User: A loop tyrosine marks this nanobody's site on a globin from Seminavis robusta. What holds the two together?

Target: MSFNSLFDATSYFETVSEVSESWDLVKNTPNHSEILGTHLFRRMYETAPNDVIWKAYSFSREDVEEKSEKFLVFAKRFTRMLDVAVSMLGPDLDTLQEAMYDLGAMHERYEVMPHHYDLMGEALVYALEHVLEPHHYTPATKKAWKELYAFMAENMMEGASDLW

Starting binder: QVQLQESGGGLVQAGGSLRLSCAVSGSDFILLEMGWYRQAPGKQREFVASILIPVMIAYRDSVKGRFTISRDNAKNTVYLQMNSLKPEDTAVYYCNAKVLDLSGRPKISSYWGQGTQVTVSS

Predicted structure:
Amino acid sequence: MSFNSLFDATSYFETVSEVSESWDLVKNTPNHSEILGTHLFRRMYETAPNDVIWKAYSFSREDVEEKSEKFLVFAKRFTRMLDVAVSMLGPDLDTLQEAMYDLGAMHERYEVMPHHYDLMGEALVYALEHVLEPHHYTPATKKAWKELYAFMAENMMEGASDLW
Amino acid sequence: QVQLQESGGGLVQAGGSLRLSCAVSGSDFILLEMGWYRQAPGKQREFVASILIPVMIAYRDSVKGRFTISRDNAKNTVYLQMNSLKPEDTAVYYCNAKVLDLSGRPKISSYWGQGTQVTVSS
């Protein structure tokens, strides 16, 4: 299913442009993985402080604030996977769809639940707002990232569920 | 190309412990899902443990609580600490790495080590 099933072709092209340009700015920020990851995890804790994920993964607020190895590895891996996803944006979403499906299947054994994708997506949008200068983070930018992430999450969940 | 080298296998009495290591080269280690599989004579290879990041770990039910997988990203090495070993744990243990390969159509590629023998005597 293509990303364009959610809006017309003009909106798709605009979305690709917004994501690609804003991501380039994020990547040019020194220590962007650590900075983005810090905002991401702080927001996730603020939004869902009692979620079972913190206990299940033995992950704490101190890991984020003290920049533990667990935190830095997650932040680096997460931002590299975003970079991969953005690099796959092209005339259609077939390549990204296949990649996310396979990645989701790989994640199945770690019991990532659907609501964790929602939590991560909201936190990502929040984190980008704090990394980008205000004039580079517009409502169009925010909408574009929400739609890209939703597409990625949907396909990852499809990959995981086909193994159920 | 990802290259994997296991070590640490051997003969041990039931109830004993062994620590397996797998040194990895040829790829960005942080992007790899690392795992351990095992194959006893006449049986199919079976999943033992995997680790994606230090907080995302999975185990086969029969080893949960006895085996611990870990990774040292500075040394590009994954470990399997095996405690309370039982004769049924006897097998060749294989290190596995999985990565999203973008060199052609996107796919998850698997790489395997040569294996290390673990024998648990009763």

Reply: That tyrosine, target Tyr110, hydrogen-bonds with binder Glu33 and Ser50. CDR1 and CDR2 meet the helix around target Arg77, while CDR3 reaches target Met88 and Met106. All structures and binding effects here are computed, not measured.

User: Can I order P54I+K98H without worrying about losing binding?

Reply: Yes, binding is predicted to improve, making this mutant the running best. In CDR2, Ile54 meets target Phe74 and forms a backbone hydrogen bond to target Ser58. In CDR3, His98 rests on target Met106, replacing a lysine that probably repels target Arg109. The pose also shifts, so neither replacement earns sole credit.

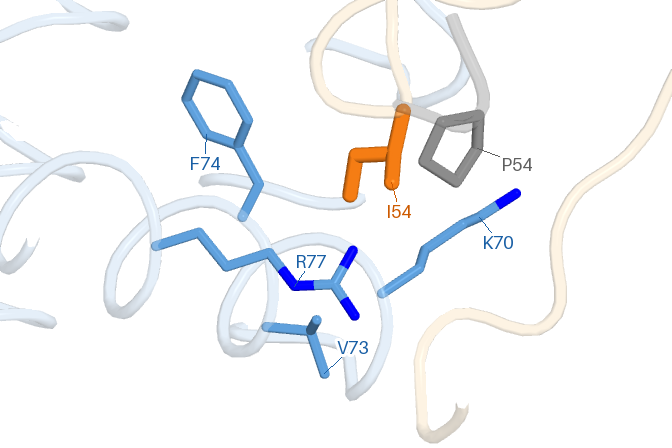
P54I near target Lys70, Val73 and Phe74, with the old side chain gray, the new orange and target residues blue. These views use one predicted model apiece and draw its polar contacts as dashes; a bond that most other predictions lack is treated as absent in the text.

User: How does V55K look for binding?

Reply: Very poor; predicted binding deteriorates sharply. Binder Val55 nestles among target Tyr57, Phe59 and Phe74, aromatics that probably tolerate a buried charge badly. The mutant cannot be placed reliably.

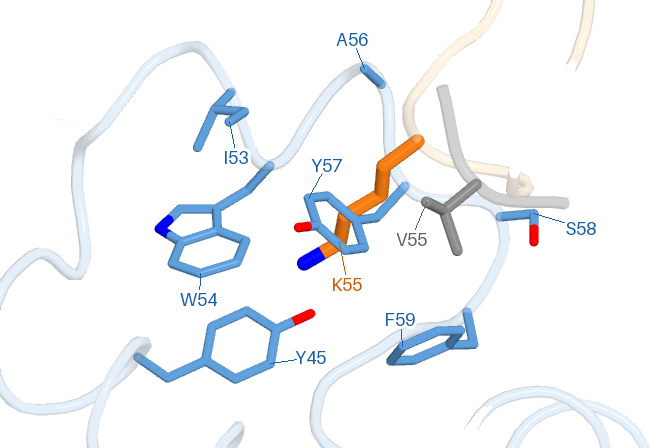
V55K laid onto the earlier pose, near target Tyr57, Ser58 and Phe59.

User: After A58Y+I108K, does the binder bind more or less avidly?

Reply: Far less avidly, the prediction suggests, with no dependable pose. Tyrosine may crowd target Arg109 and Tyr110, where binder Ala58 fits, and lysine may spoil binder Ile108's packing against target Leu103 and Met106.

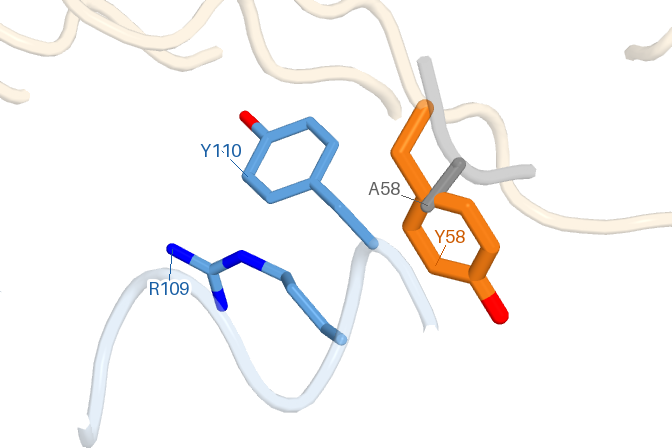
A58Y beside target Arg109 and Tyr110.

User: Can I safely order I108R?

Reply: No, predicted binding drops steeply. The CDR3 arginine forms a salt bridge with target Asp102 but gives up target Leu103 and Met106. Hydrophobic packing seems worth more here than a charge pair.

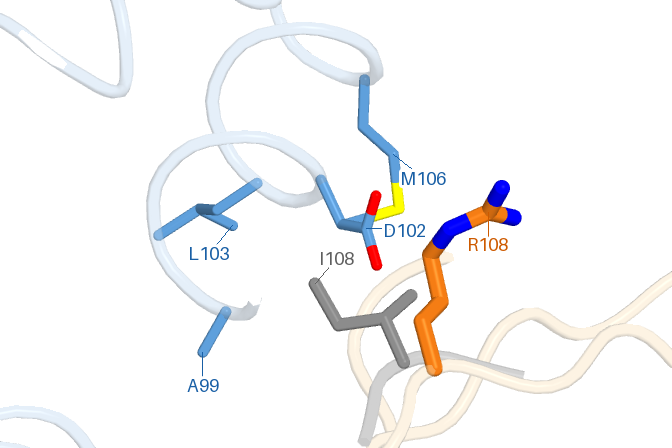
I108R with target Asp102, Leu103 and Met106.

User: How does L100K look?

Reply: Very poor; modelled binding is far weaker and the pose uncertain. Leu100 in CDR3 covers target Met81, Val84 and Met88, a greasy patch that likely offers a charge no partner.

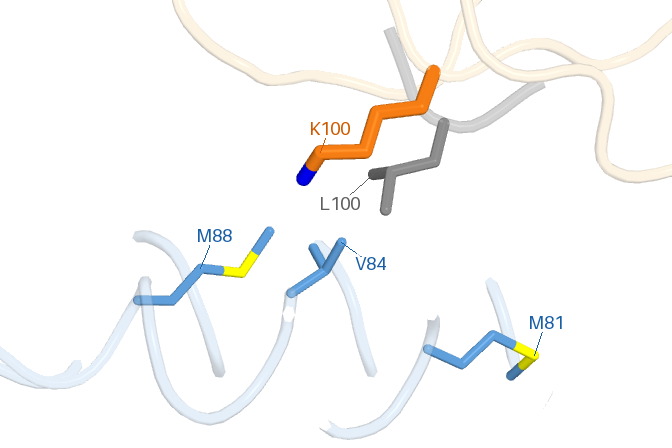
L100K with target Met81, Val84 and Met88.

User: After L32F+P106S, is binding more or less avid?

Reply: Much less, by prediction. Phe32 in CDR1 adds target Leu103 to its contacts, but Ser106 in CDR3 only grazes target Met88 and Thr95, where proline sits snugly. Binder Glu33 and Leu52 also lose target Met106. Either added bulk or the missing proline could be responsible.

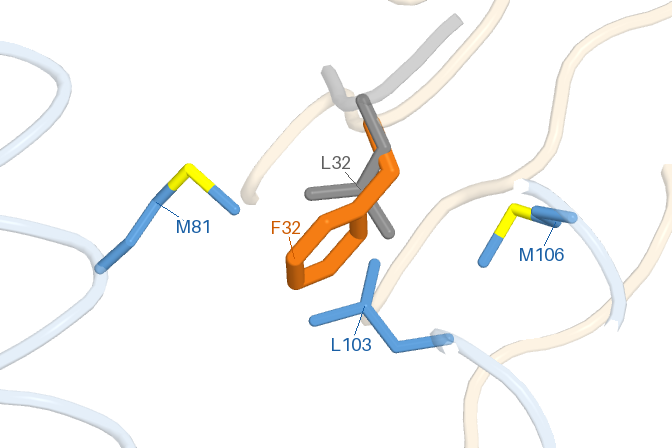
L32F among target Met81, Leu103 and Met106.

User: Can I order S50R+L100E without losing binding?

Reply: No, a large loss is expected, and no clear pose emerges. Arginine replaces the small binder serine bonded to target Tyr110, while glutamate brings charge to the patch around target Met81. Either could be costly.

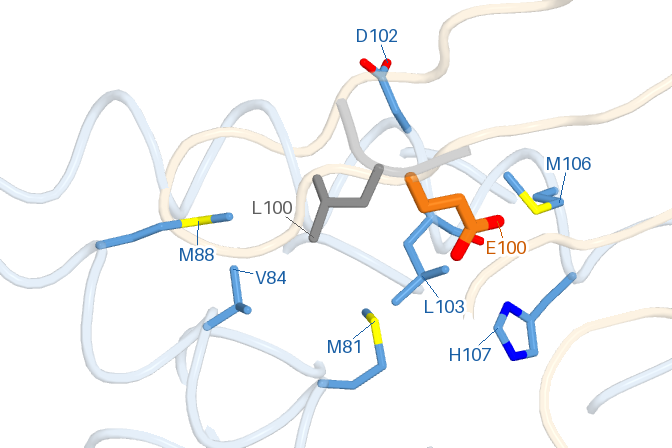
L100E laid onto the earlier pose, near target Met81, Val84 and Met88.

User: How does R105T+P106Q look for binding?

Reply: Very poor; computed binding falls steeply, leaving the placement unresolved. Binder Arg105 hydrogen-bonds to target Thr95 and makes a salt bridge with target Glu98, which threonine cannot form. Losing the neighbouring proline may also loosen CDR3.

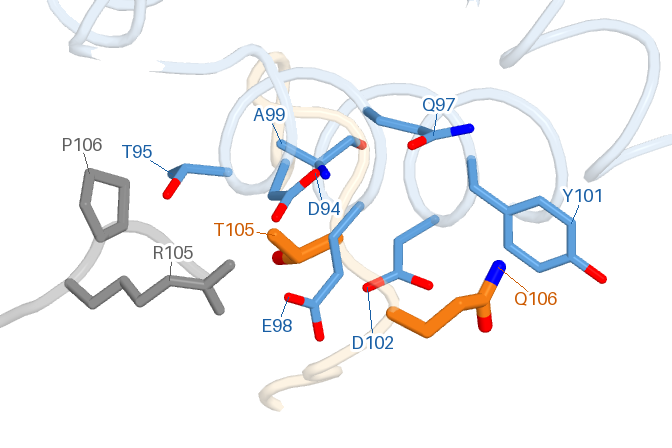
R105T+P106Q laid onto the earlier pose, near target Thr95 and Glu98.

User: Does I30K+S50D bind more or less avidly?

Reply: Far less avidly in the prediction, which finds no trustworthy arrangement. Ile30 in CDR1 lies against target Arg80 and Met81, where lysine could be repelled. Aspartate may also upset binder Ser50's hydrogen bond to target Tyr110.

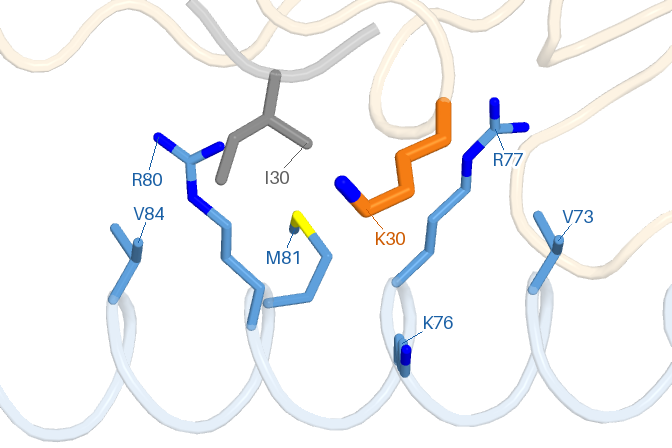
I30K laid onto the earlier pose, near target Arg77, Arg80 and Met81.

User: Can I order I53F+D101L without worrying?

Reply: Yes, predicted binding improves, and this becomes the running best. Binder Ile53 only brushes target Phe74, whereas Phe53 reaches target Leu103 and His107, plausibly filling spare room. Binder position 101 makes no lasting contact before or after, though an indirect contribution remains possible.

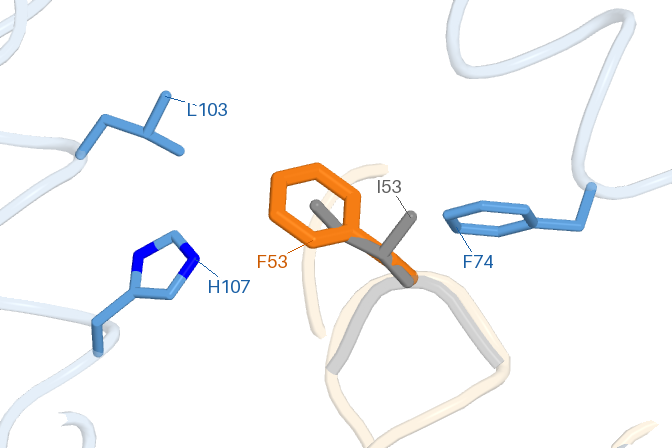
I53F with target Phe74, Leu103 and His107.

User: How does M56N+R105F look?

Reply: Very poor; binding is expected to weaken greatly, and the pose is unsettled. Binder Met56 leans on target Tyr110 and Val112, which shorter, polar asparagine probably covers badly. Phenylalanine cannot keep the salt bridge to target Glu98.

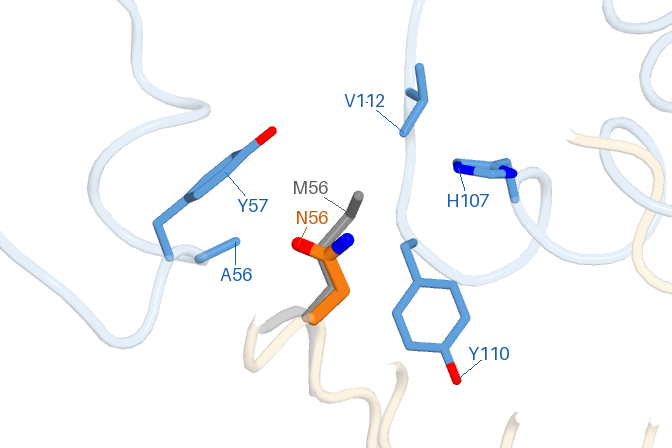
M56N laid onto the earlier pose, near target Tyr110 and Val112.

User: After L100P+P106L, is binding more or less avid?

Reply: Much less, as modelled, with no reliable placement. Both original binder residues touch target Met88. Adding one proline and removing another may reshape CDR3 as well as disturb that packing.

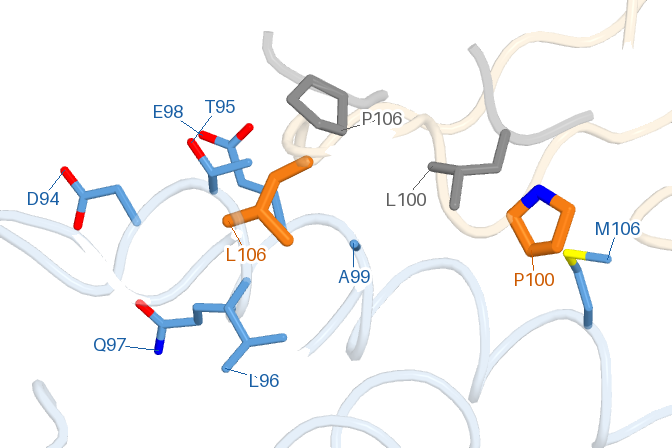
L100P+P106L laid onto the earlier pose, near target Thr95, Ala99 and Met106.

User: Can I order L100I+L102I without losing binding?

Reply: No, binding is predicted to drop. Binder Ile100 keeps target Met81 and Val84 but loses Met88, and binder Ile102 only skims target Val84. Shape apparently matters even when hydrophobicity is preserved.

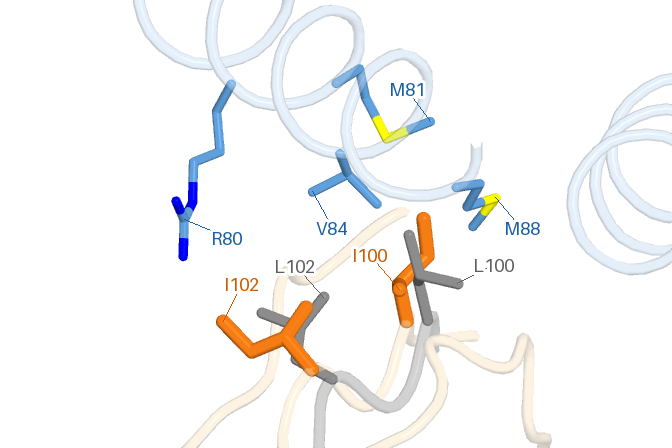
L100I+L102I with target Met81, Val84 and Met88.

User: How does H98I look for binding?

Reply: Poor; computed binding deteriorates. Both side chains touch target Met106, so the contacts do not explain the loss.

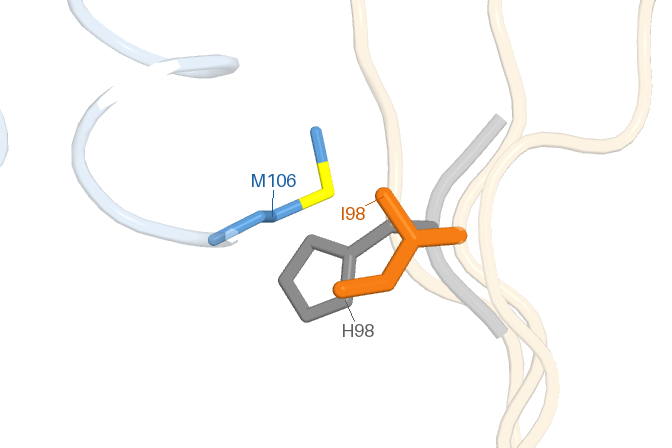
H98I beside target Met106.

User: Does I54W+I57S bind more or less avidly?

Reply: Apparently neither; predicted binding is about unchanged, so the running best stays. Binder Trp54 trades target Val73, Phe74 and the Ser58 hydrogen bond for target Arg77, while binder Ser57 gains a backbone hydrogen bond with target Ala56. Gains and losses may cancel.

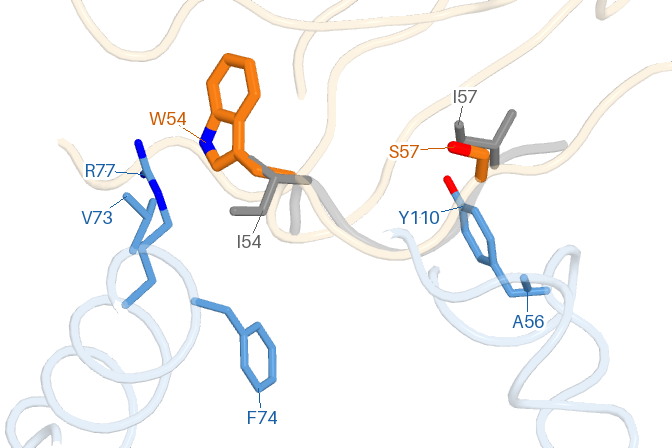
I54W+I57S with target Ala56, Phe74 and Arg77.

User: Can I safely order V55G?

Reply: Yes, modelled binding improves, giving a new running best. Glycine surrenders valine's aromatic contacts but adds backbone hydrogen bonding to target Ser58. Binder Ile54 gains target Phe78, and binder Phe53 exchanges target Leu103 for Arg77. Glycine's small size and flexibility may let CDR2 settle closer, which lysine would not offer.

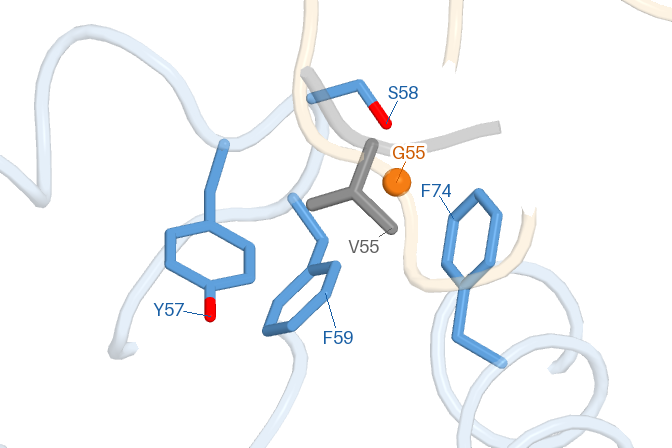
V55G with target Tyr57, Ser58, Phe59 and Phe74.

User: How does I30L+I57T look?

Reply: Unremarkable, with predicted binding about level, so neither replacement is kept. Binder Leu30 retains target Arg80 and swaps Val84 for Met81. Binder Thr57 keeps the backbone pairing with target Ala56 and adds a side-chain hydrogen bond there, without evident net benefit.

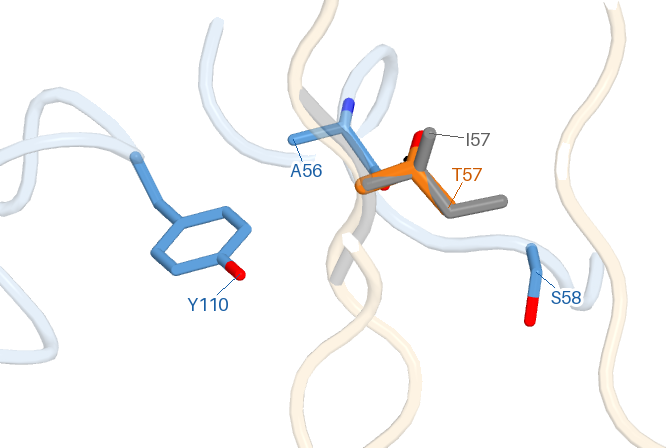
I57T with target Ala56, Ser58 and Tyr110.

User: Which design is best overall?

Reply: The mutant carrying I53F+P54I+V55G+K98H+D101L, predicted to bind far better than the start, with a confidently modelled interface.

Final binder: QVQLQESGGGLVQAGGSLRLSCAVSGSDFILLEMGWYRQAPGKQREFVASILFIGMIAYRDSVKGRFTISRDNAKNTVYLQMNSLKPEDTAVYYCNAHVLLLSGRPKISSYWGQGTQVTVSS

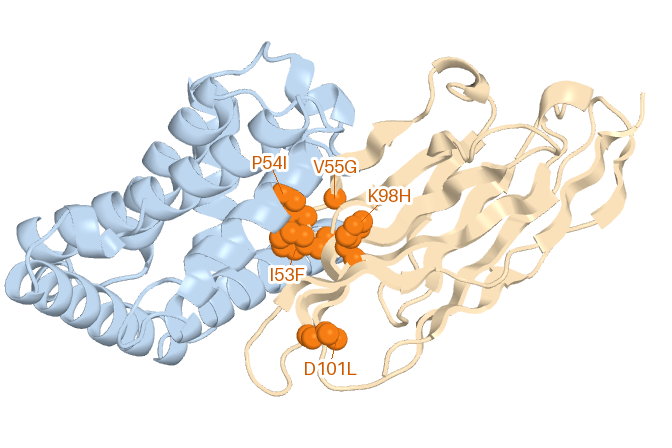
The final complex, target pale blue and binder pale orange, with side chains that differ from the start as orange spheres.

User: What does this target want from a binder?

Reply: The predictions favor well-fitted hydrophobic side chains in CDR3: Leu100 on target Met81, Val84 and Met88, and Ile108 on target Leu103 and Met106. At binder position 98, histidine is preferred to isoleucine. In CDR2, they favor Gly55, its backbone bonded to target Ser58.

Paired replacements give less certain support to hydrophobic residues at binder positions 30, 53, 54 and 56, small binder Ser50 and Ala58 beside target Tyr110, and binder Arg105 and Pro106 by target Glu98 and Met88. Binder position 57 seems tolerant, probably because it bonds through its backbone.

Avoid positive charge at binder positions 55, 100 and 108, even where a salt bridge is on offer, and be wary of changing the branching of the CDR3 leucines that touch the target.